Biochemist: Which surface of the growth inhibitor PemK does this 84-residue minibinder cover?

Target: MTHLAYRTSRSLLFPNGLATRTRGLLADFNRWDIVSVPFPYTNRPVEQRRPALVIGQHRTEGSPHLLWVLMITSASHRQWYGDVLVSDRVEAGLPAESLVRTAKIATIEAADARRIGVLPPVDRVGVQTFIRSNLSESVVG

Starting binder: YYDRYRRFRRYAFEFDLDVFREAAKSSSSSGFSSFFNFFYRRAKKDNGWDDDDDDDDEDLEDFRRFMEERFLALFRFLRRFLNN

This is the structural model for those sequences.
Amino acid sequence: MTHLAYRTSRSLLFPNGLATRTRGLLADFNRWDIVSVPFPYTNRPVEQRRPALVIGQHRTEGSPHLLWVLMITSASHRQWYGDVLVSDRVEAGLPAESLVRTAKIATIEAADARRIGVLPPVDRVGVQTFIRSNLSESVVG
Amino acid sequence: YYDRYRRFRRYAFEFDLDVFREAAKSSSSSGFSSFFNFFYRRAKKDNGWDDDDDDDDEDLEDFRRFMEERFLALFRFLRRFLNN
Repeated sequence: MTHLAYRTSRSLLFPNGLATRTRGLLADFNRWDIVSVPFPYTNRPVEQRRPALVIGQHRTEGSPHLLWVLMITSASHRQWYGDVLVSDRVEAGLPAESLVRTAKIATIEAADARRIGVLPPVDRVGVQTFIRSNLSESVVG
Repeated sequence: YYDRYRRFRRYAFEFDLDVFREAAKSSSSSGFSSFFNFFYRRAKKDNGWDDDDDDDDEDLEDFRRFMEERFLALFRFLRRFLNN
């Protein structure tokens, strides 16, 4: 089906399940999906992408489809309180040992995100616990 | 709709979650109002509108609506997270 590339202009490219990719329509995302997003996320062209964890979305008629994400960083960086180690890089789609940084949230348009993996279930309780701690009360040790 | 708002900084809502906690504790008025205004002033400046501003700027009104819609959705989501 190489000939079809002719126009779906591609991206493009892909004859196959490609229709979903060529429409520019929003993909389905789930909480705990790990996605690649432009970084820095601005209205300027950017070349770099960074991993992030989906913790929610806004999908309502008449409104933009938004994802709420926590950024993921390399475990080689200084660890912050509230960082959660990703226990299985392969399941998460991450090339290196990584941390979910629960202290910072961002809003991304779903159209700019690409799914790359999923957070291992064993890590999810820790992420939820830190998000709730960040939102509800200061825990002074 | 989408093309109308393409000109705005579209990422602009990264922040530390504990800022939400302080805004949500406001007991006097809507917690959303304090939460929104804190970020709106910053985002306005980051997108080129100064405090001296352009009161009659139609783009600024569109930007405010753009911001408000996104932050209200986020605020409601975070409150649901707390209630679970």

Structural biologist: A hydrophobic patch with polar edges. Binder helices 4 and 2 cover target I55, W68 and L135, while helix 1 and the following loop run past target N43, E109 and I105. All structures and effects here come from computational prediction, not measurement.

Biochemist: What does F39H/F81L do?

Structural biologist: Binder F39, in helix 3, has no stable target contact; F81, in helix 4, rests against target Q128, I131 and R132. The mutant ranks better and becomes the current lead. L81 keeps the backbone hydrogen bond to target R132 and meets L135. Leucine may fit better, though neither change is isolated.

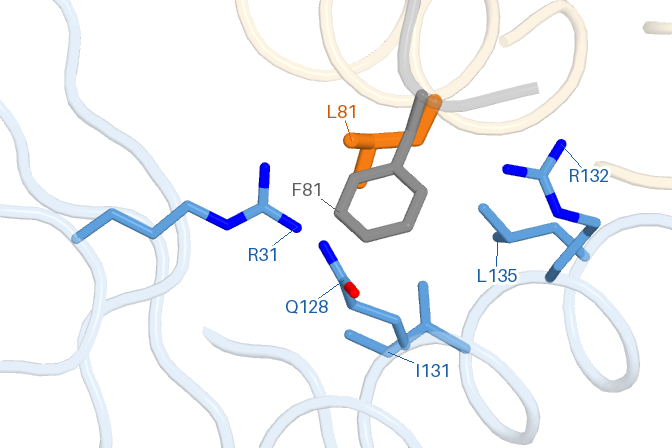
F81L near target I131, R132 and L135, with the old side chain gray, the new orange and target residues blue. Each close-up shows one of several predicted models, with close polar atoms joined by dashes; the text follows the consensus of the predictions, so the two can differ.

Biochemist: And R10G/N84Q on that lead?

Structural biologist: Binder R10, in helix 1, contacts target P38, Y41 and T42 and pairs with D112; terminal N84 bonds through its backbone to target R132. This ranks worse. Q84 keeps that bond, but G10 only grazes the target in a shifted pose, suggesting arginine's contacts are missed.

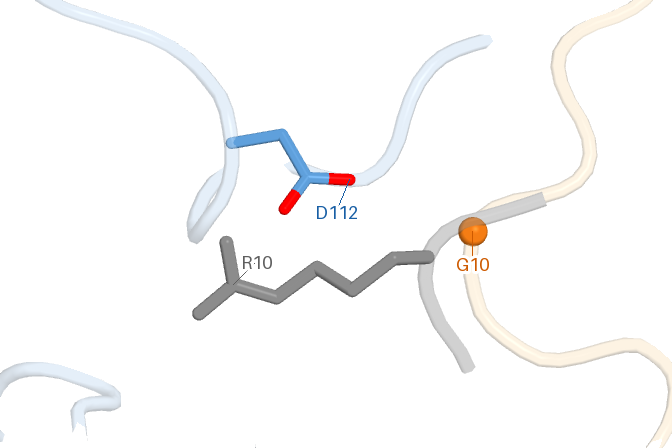
R10G near target D112.

Biochemist: What about Y1H/R9S?

Structural biologist: Binder Y1 touches target P64, and R9, in helix 1, forms salt bridges with target E109 and D112. The modelled interface deteriorates. Neither replacement holds a contact, and the binder moves, plausibly because those acids lose a positive partner.

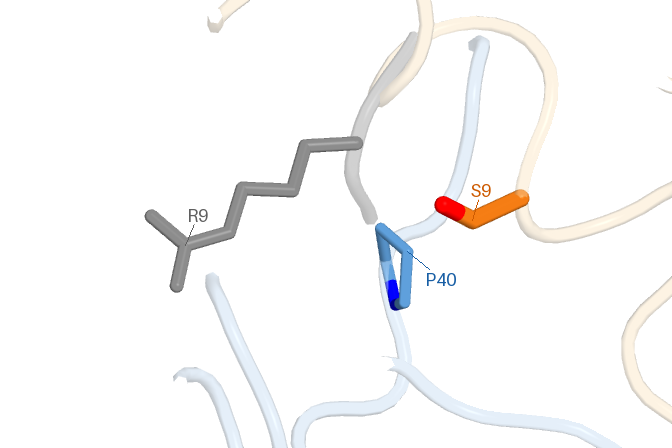
R9S near target P40.

Biochemist: How does R10Q/R21M/L74A fare?

Structural biologist: Binder R10 pairs with target D112; R21, in helix 2, hydrogen-bonds to the target's N134 backbone; L74, in helix 4, lies against target W68. It ranks far worse. No reliable pose emerges, so lost charge and hydrophobic bulk are only possible explanations.

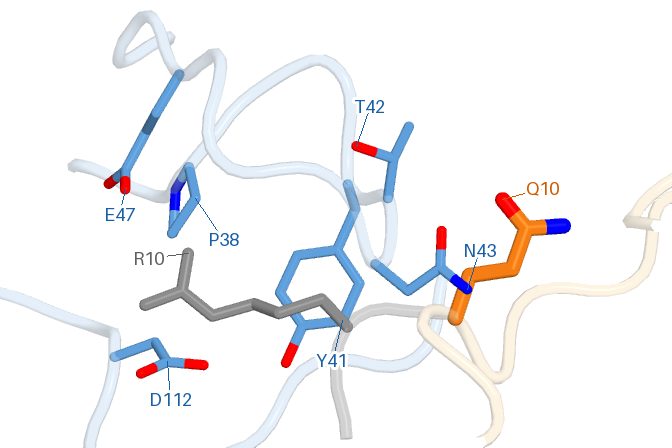
R10Q near target Y41, T42 and D112.

Biochemist: And R9P/L78F?

Structural biologist: Binder R9 bridges the two target acids, and L78, in helix 4, touches target L135. The modelled interface deteriorates sharply. In a shifted pose, F78 reaches target I105 and L135, while P9 merely brushes target N43. Proline removes the charge and probably distorts helix 1.

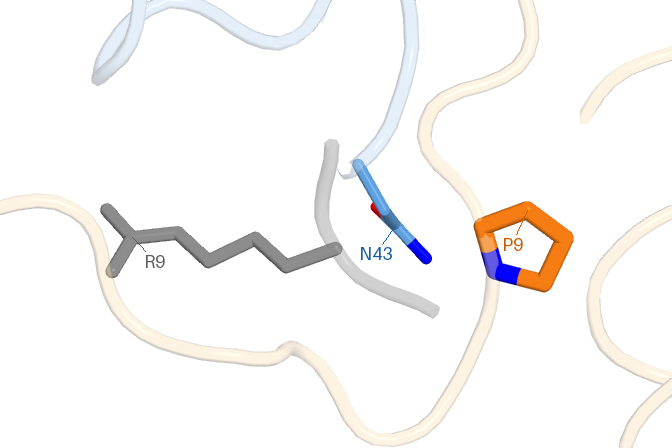
R9P near target N43.

Biochemist: What happens with R9S/L17I/R21N?

Structural biologist: Besides R9's salt bridges, this involves L17, in helix 2, against target A103 and N134, and R21, against target N134 and E137. The mutant ranks worse. I17 gains packing and N21 bonds to target S138, but S9 is disengaged and binder F20 leaves target L135. Those losses may outweigh the gains.

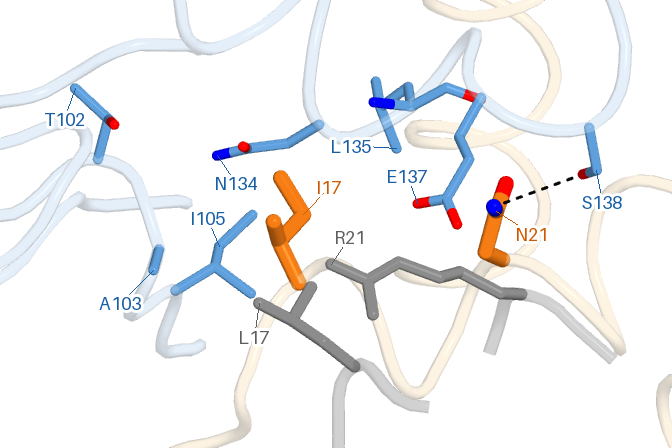
R21N and L17I near target A103, N134 and S138.

Biochemist: And L17G/F77L?

Structural biologist: Binder L17 touches target A103 and N134; F77, in helix 4, sits on target I55, G56 and W68. This ranks far worse, with no dependable placement. Glycine may loosen helix 2, and leucine may not cover what the flat ring does.

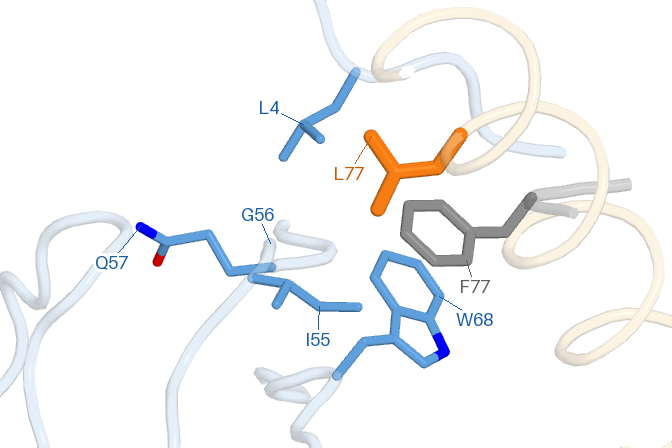
F77L near target I55, G56 and W68.

Biochemist: What about F77L/L81W?

Structural biologist: Binder F77 covers that same patch, and L81 touches target L135. The modelled interface deteriorates greatly. L77 holds no contact, W81 lies against target R31, W32 and Q128, and binder R70 and A73 lose interactions. Moving the aromatic bulk along helix 4 seems to unseat it.

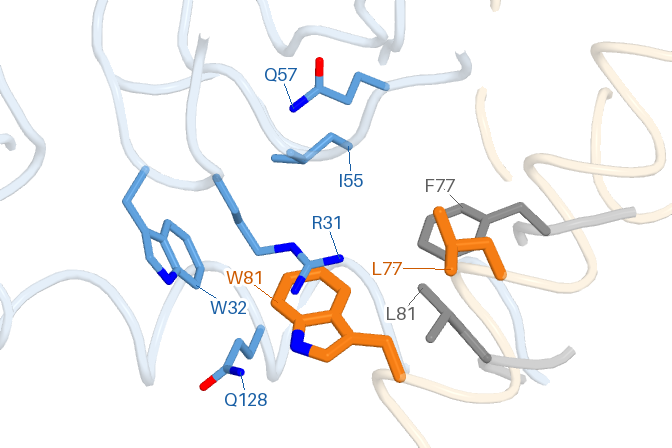
L81W and F77L near target R31, W32, I55 and Q128.

Biochemist: How about R9D/R10Y/F77Y?

Structural biologist: Both binder arginines pair with target D112, while F77 sits by target W68. The mutant ranks far worse. Y77 keeps the packing and bonds to the target's I55 backbone, Y10 meets target P40, and D9 hardly reaches target E109. Losing both positive charges and adding an acid near acids is a likely cost.

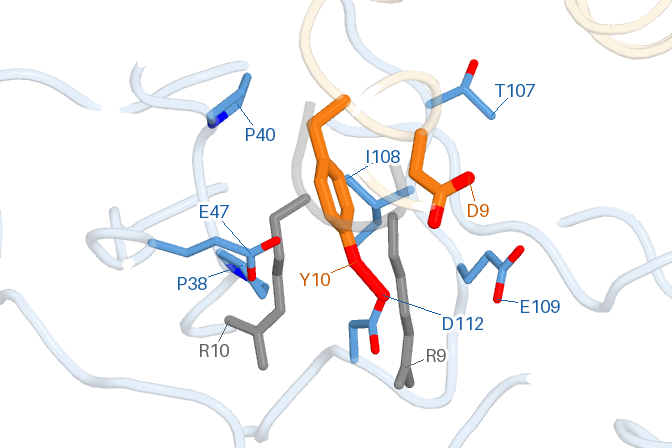
R10Y and R9D near target P40, E109 and D112.

Biochemist: And R70K/F77Y?

Structural biologist: Binder R70, in helix 4, lies on target L66 and pairs with E109; F77 covers target I55, G56 and W68. Conservative as it looks, this ranks far worse and yields no trustworthy pose. Lysine's shorter reach or the cost of burying tyrosine's hydroxyl could be responsible.

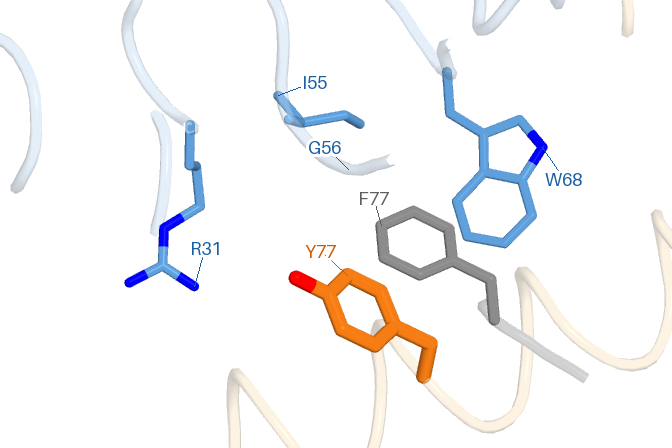
F77Y near target I55, G56 and W68.

Biochemist: What does F15D/L81F do?

Structural biologist: Binder F15, in the loop after helix 1, touches target I105, and L81 touches target L135. The modelled interface deteriorates. D15 trades packing for a backbone bond with target I105, and F81 meets target R31 and I131. Binder F20 also leaves target L135, so poorer hydrophobic coverage may be the cause.

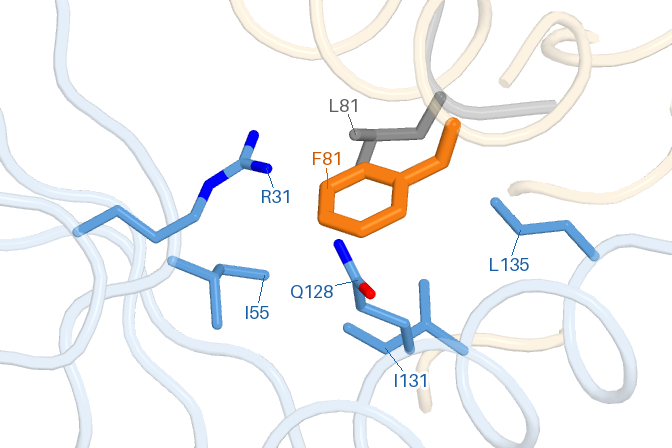
L81F near target R31, I131 and L135.

Biochemist: And F77M/L78I?

Structural biologist: Binder F77 spans target I55, G56 and W68, while L78 meets target L135. It ranks far worse. I78 keeps its partner, but M77 retains only target W68 as the pose shifts. Hydrophobicity alone seems insufficient; shape probably matters too.

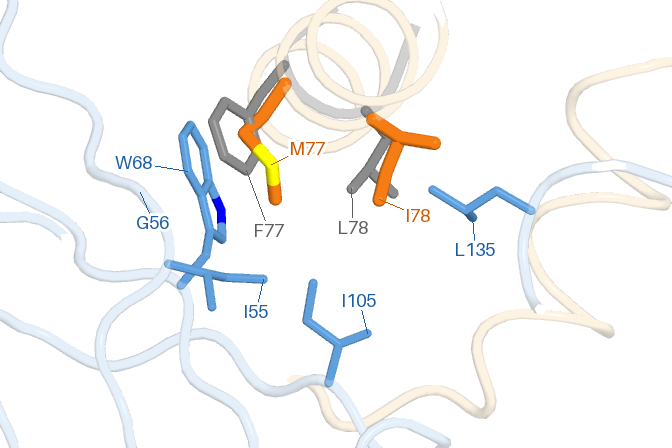
F77M and L78I near target I55, W68 and L135.

Biochemist: What about R10A/L82P?

Structural biologist: Binder R10 engages the target's Y41 loop and D112; L82, ending helix 4, rests on target L135 and S136. The modelled interface deteriorates severely. A10 has no lasting contact, and P82 only skims target Q128 and R132. Both ends of the interface probably loosen.

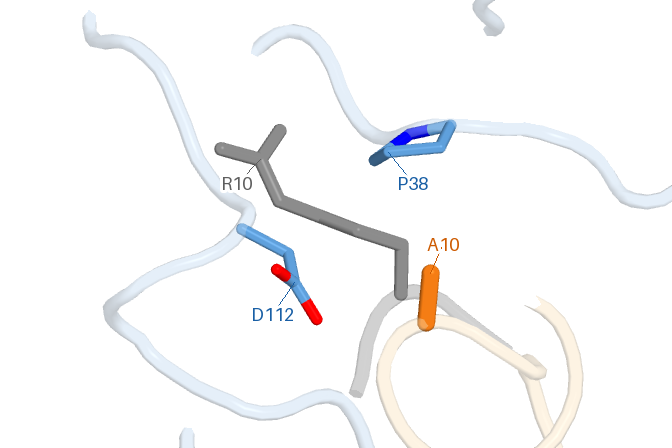
R10A near target P38 and D112.

Biochemist: How does E14D/R21V fare?

Structural biologist: Binder loop residue E14 forms a salt bridge with target K104, and R21 contacts target N134 and E137. This ranks worse. Neither replacement holds a contact, perhaps because both are too short, and binder L81 slips off target L135.

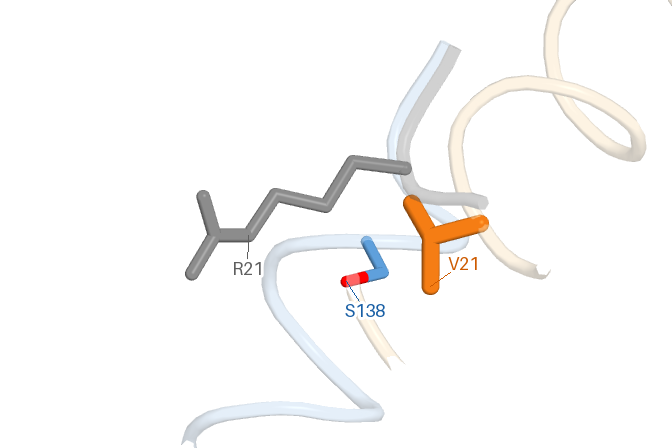
R21V near target S138.

Biochemist: And Y2D/R10G?

Structural biologist: In the current lead, Y2 has no persistent contact, whereas R10 engages the target's Y41 loop and D112. The mutant ranks far worse. D2 stays free, and G10 just brushes target P40. Glycine removes a salt bridge and may destabilize helix 1, though Y2D could contribute.

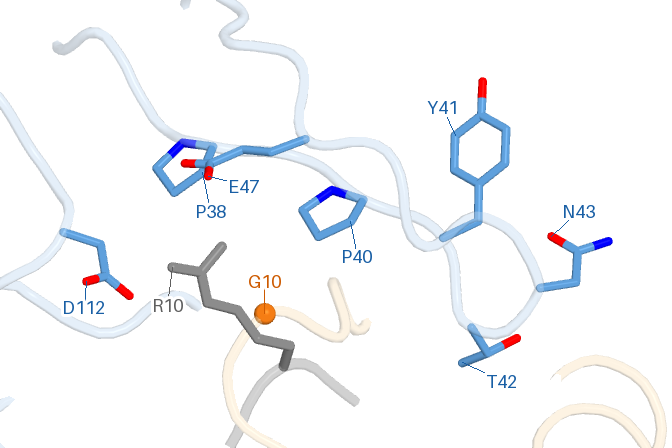
R10G near target P40, Y41 and D112.

Biochemist: What happens with F13N/E14I/R21K?

Structural biologist: Binder F13, in helix 1, has no stable partner; E14 pairs with target K104, and R21 bonds to target N134. The modelled interface deteriorates. N13 makes glancing contacts, I14 meets target K104 and A106, and K21 meets target L135 and E137. That packing apparently cannot replace the lost polar interactions.

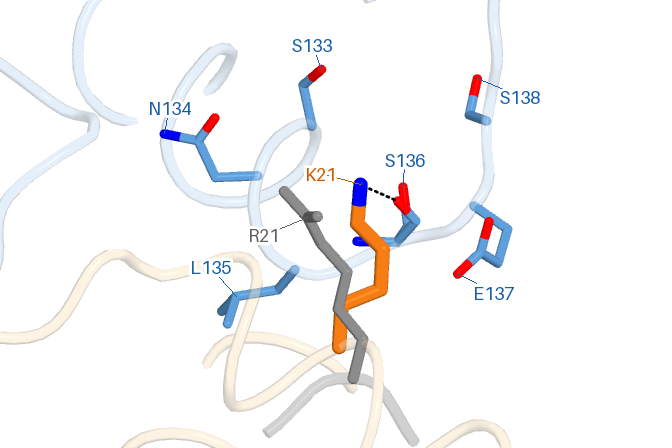
R21K near target N134, L135 and E137.

Biochemist: And L81R/N84L?

Structural biologist: Both binder residues bond through their backbones to target R132, and L81 touches target L135. It ranks far worse. L84 is disengaged, and R81 lands near target R31, suggesting charge repulsion on top of lost packing.

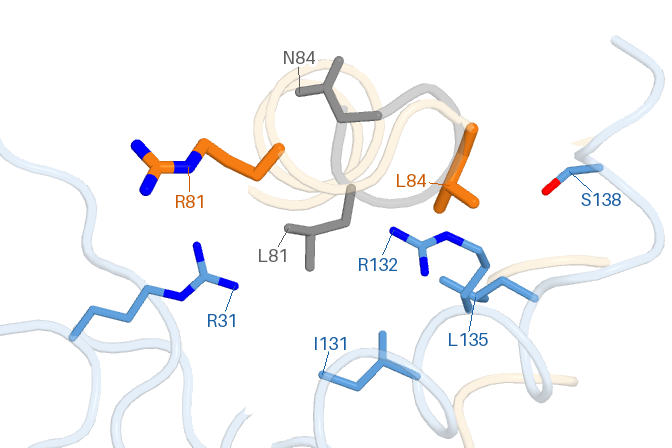
L81R and N84L near target R31, R132 and L135.

Biochemist: What about A12V/F15Y/L17E?

Structural biologist: Binder A12 shares a backbone bond with target Y41, F15 touches target I105, and L17 touches target A103 and N134. The modelled interface improves greatly, making this the current lead. Y15 stays on target I105, while V12 and E17 make only faint contact. The pose shifts, however: binder R9 gains target Y41, and binder F13 meets target A106 and pairs backbones with T107. That rearrangement may explain the gain, but no single change can be credited.

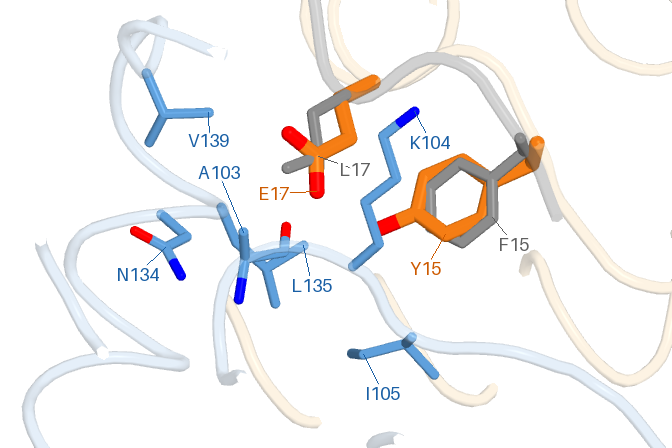
L17E and F15Y near target A103, K104 and I105.

Biochemist: And E17M/K25Q/N47R on that lead?

Structural biologist: Binder E17 grazes target A103 and K104; K25, in helix 2, and N47, in helix 3, have no regular partners. This ranks far worse. M17 nestles among target A103, I105, I131, N134 and L135, Q25 brushes target E137, and R47 stays free. But binder R9 loses its packing against target Y41, and binder F13 loses target A106 and I108. Anchoring position 17 may pull helix 1 out of place.

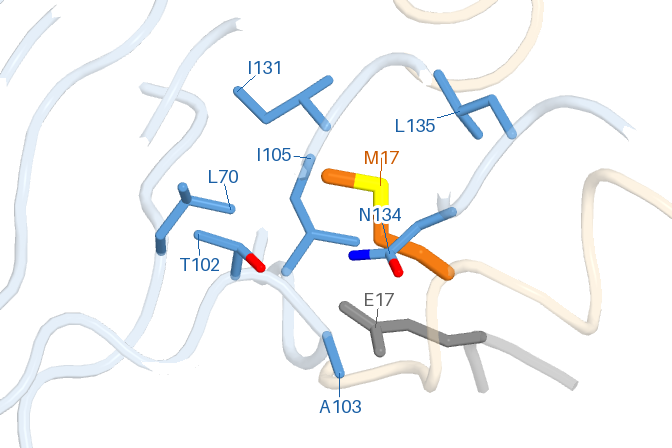
E17M near target I105, I131 and L135.

Biochemist: Which design is best overall?

Structural biologist: The one carrying A12V/F15Y/L17E/F39H/F81L. It ranks far better than the start, and its interface is confidently predicted.

Its sequence: YYDRYRRFRRYVFEYDEDVFREAAKSSSSSGFSSFFNFHYRRAKKDNGWDDDDDDDDEDLEDFRRFMEERFLALFRFLRRLLNN

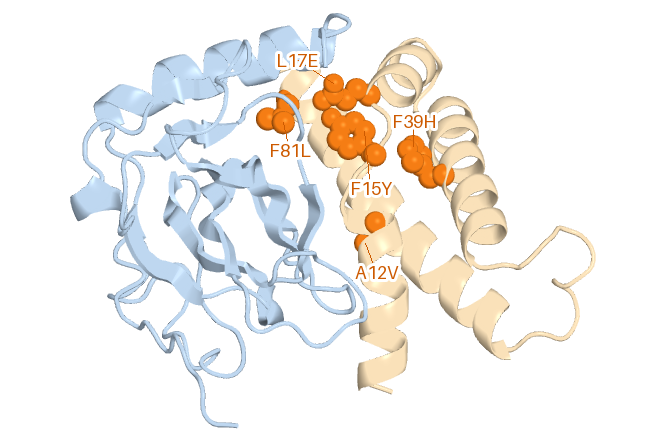
The whole final complex, with the target pale blue, the binder pale orange and side chains that differ from the start as orange spheres.

Biochemist: So what does this target want from a binder?

Structural biologist: Since the changes come in groups, individual preferences are inferences. On binder helix 4, the predictions favor phenylalanine at 77 over target I55, G56 and W68, supported by binder A73 and L74. Leucines at binder 81 and 82, with F20, cover target L135.

At the edges, they favor binder arginines: R9 by target D112, R10 on target T42, R70 by target E109 and R21 at the target's N134 backbone. Binder aromatics complete the interface, with F13 against target Y41, M71, A106 and I108, and Y15 on target I105.

They disfavor mutants that replace those arginines or F77, put glycine or proline in the contacting helices, or place an aromatic or positive side chain at 81. Extra contacts alone are a poor guide: the predictions favor a design with lightly touching glutamate at 17 and a well-seated helix 1 over one that packs methionine there while helix 1 loses contacts.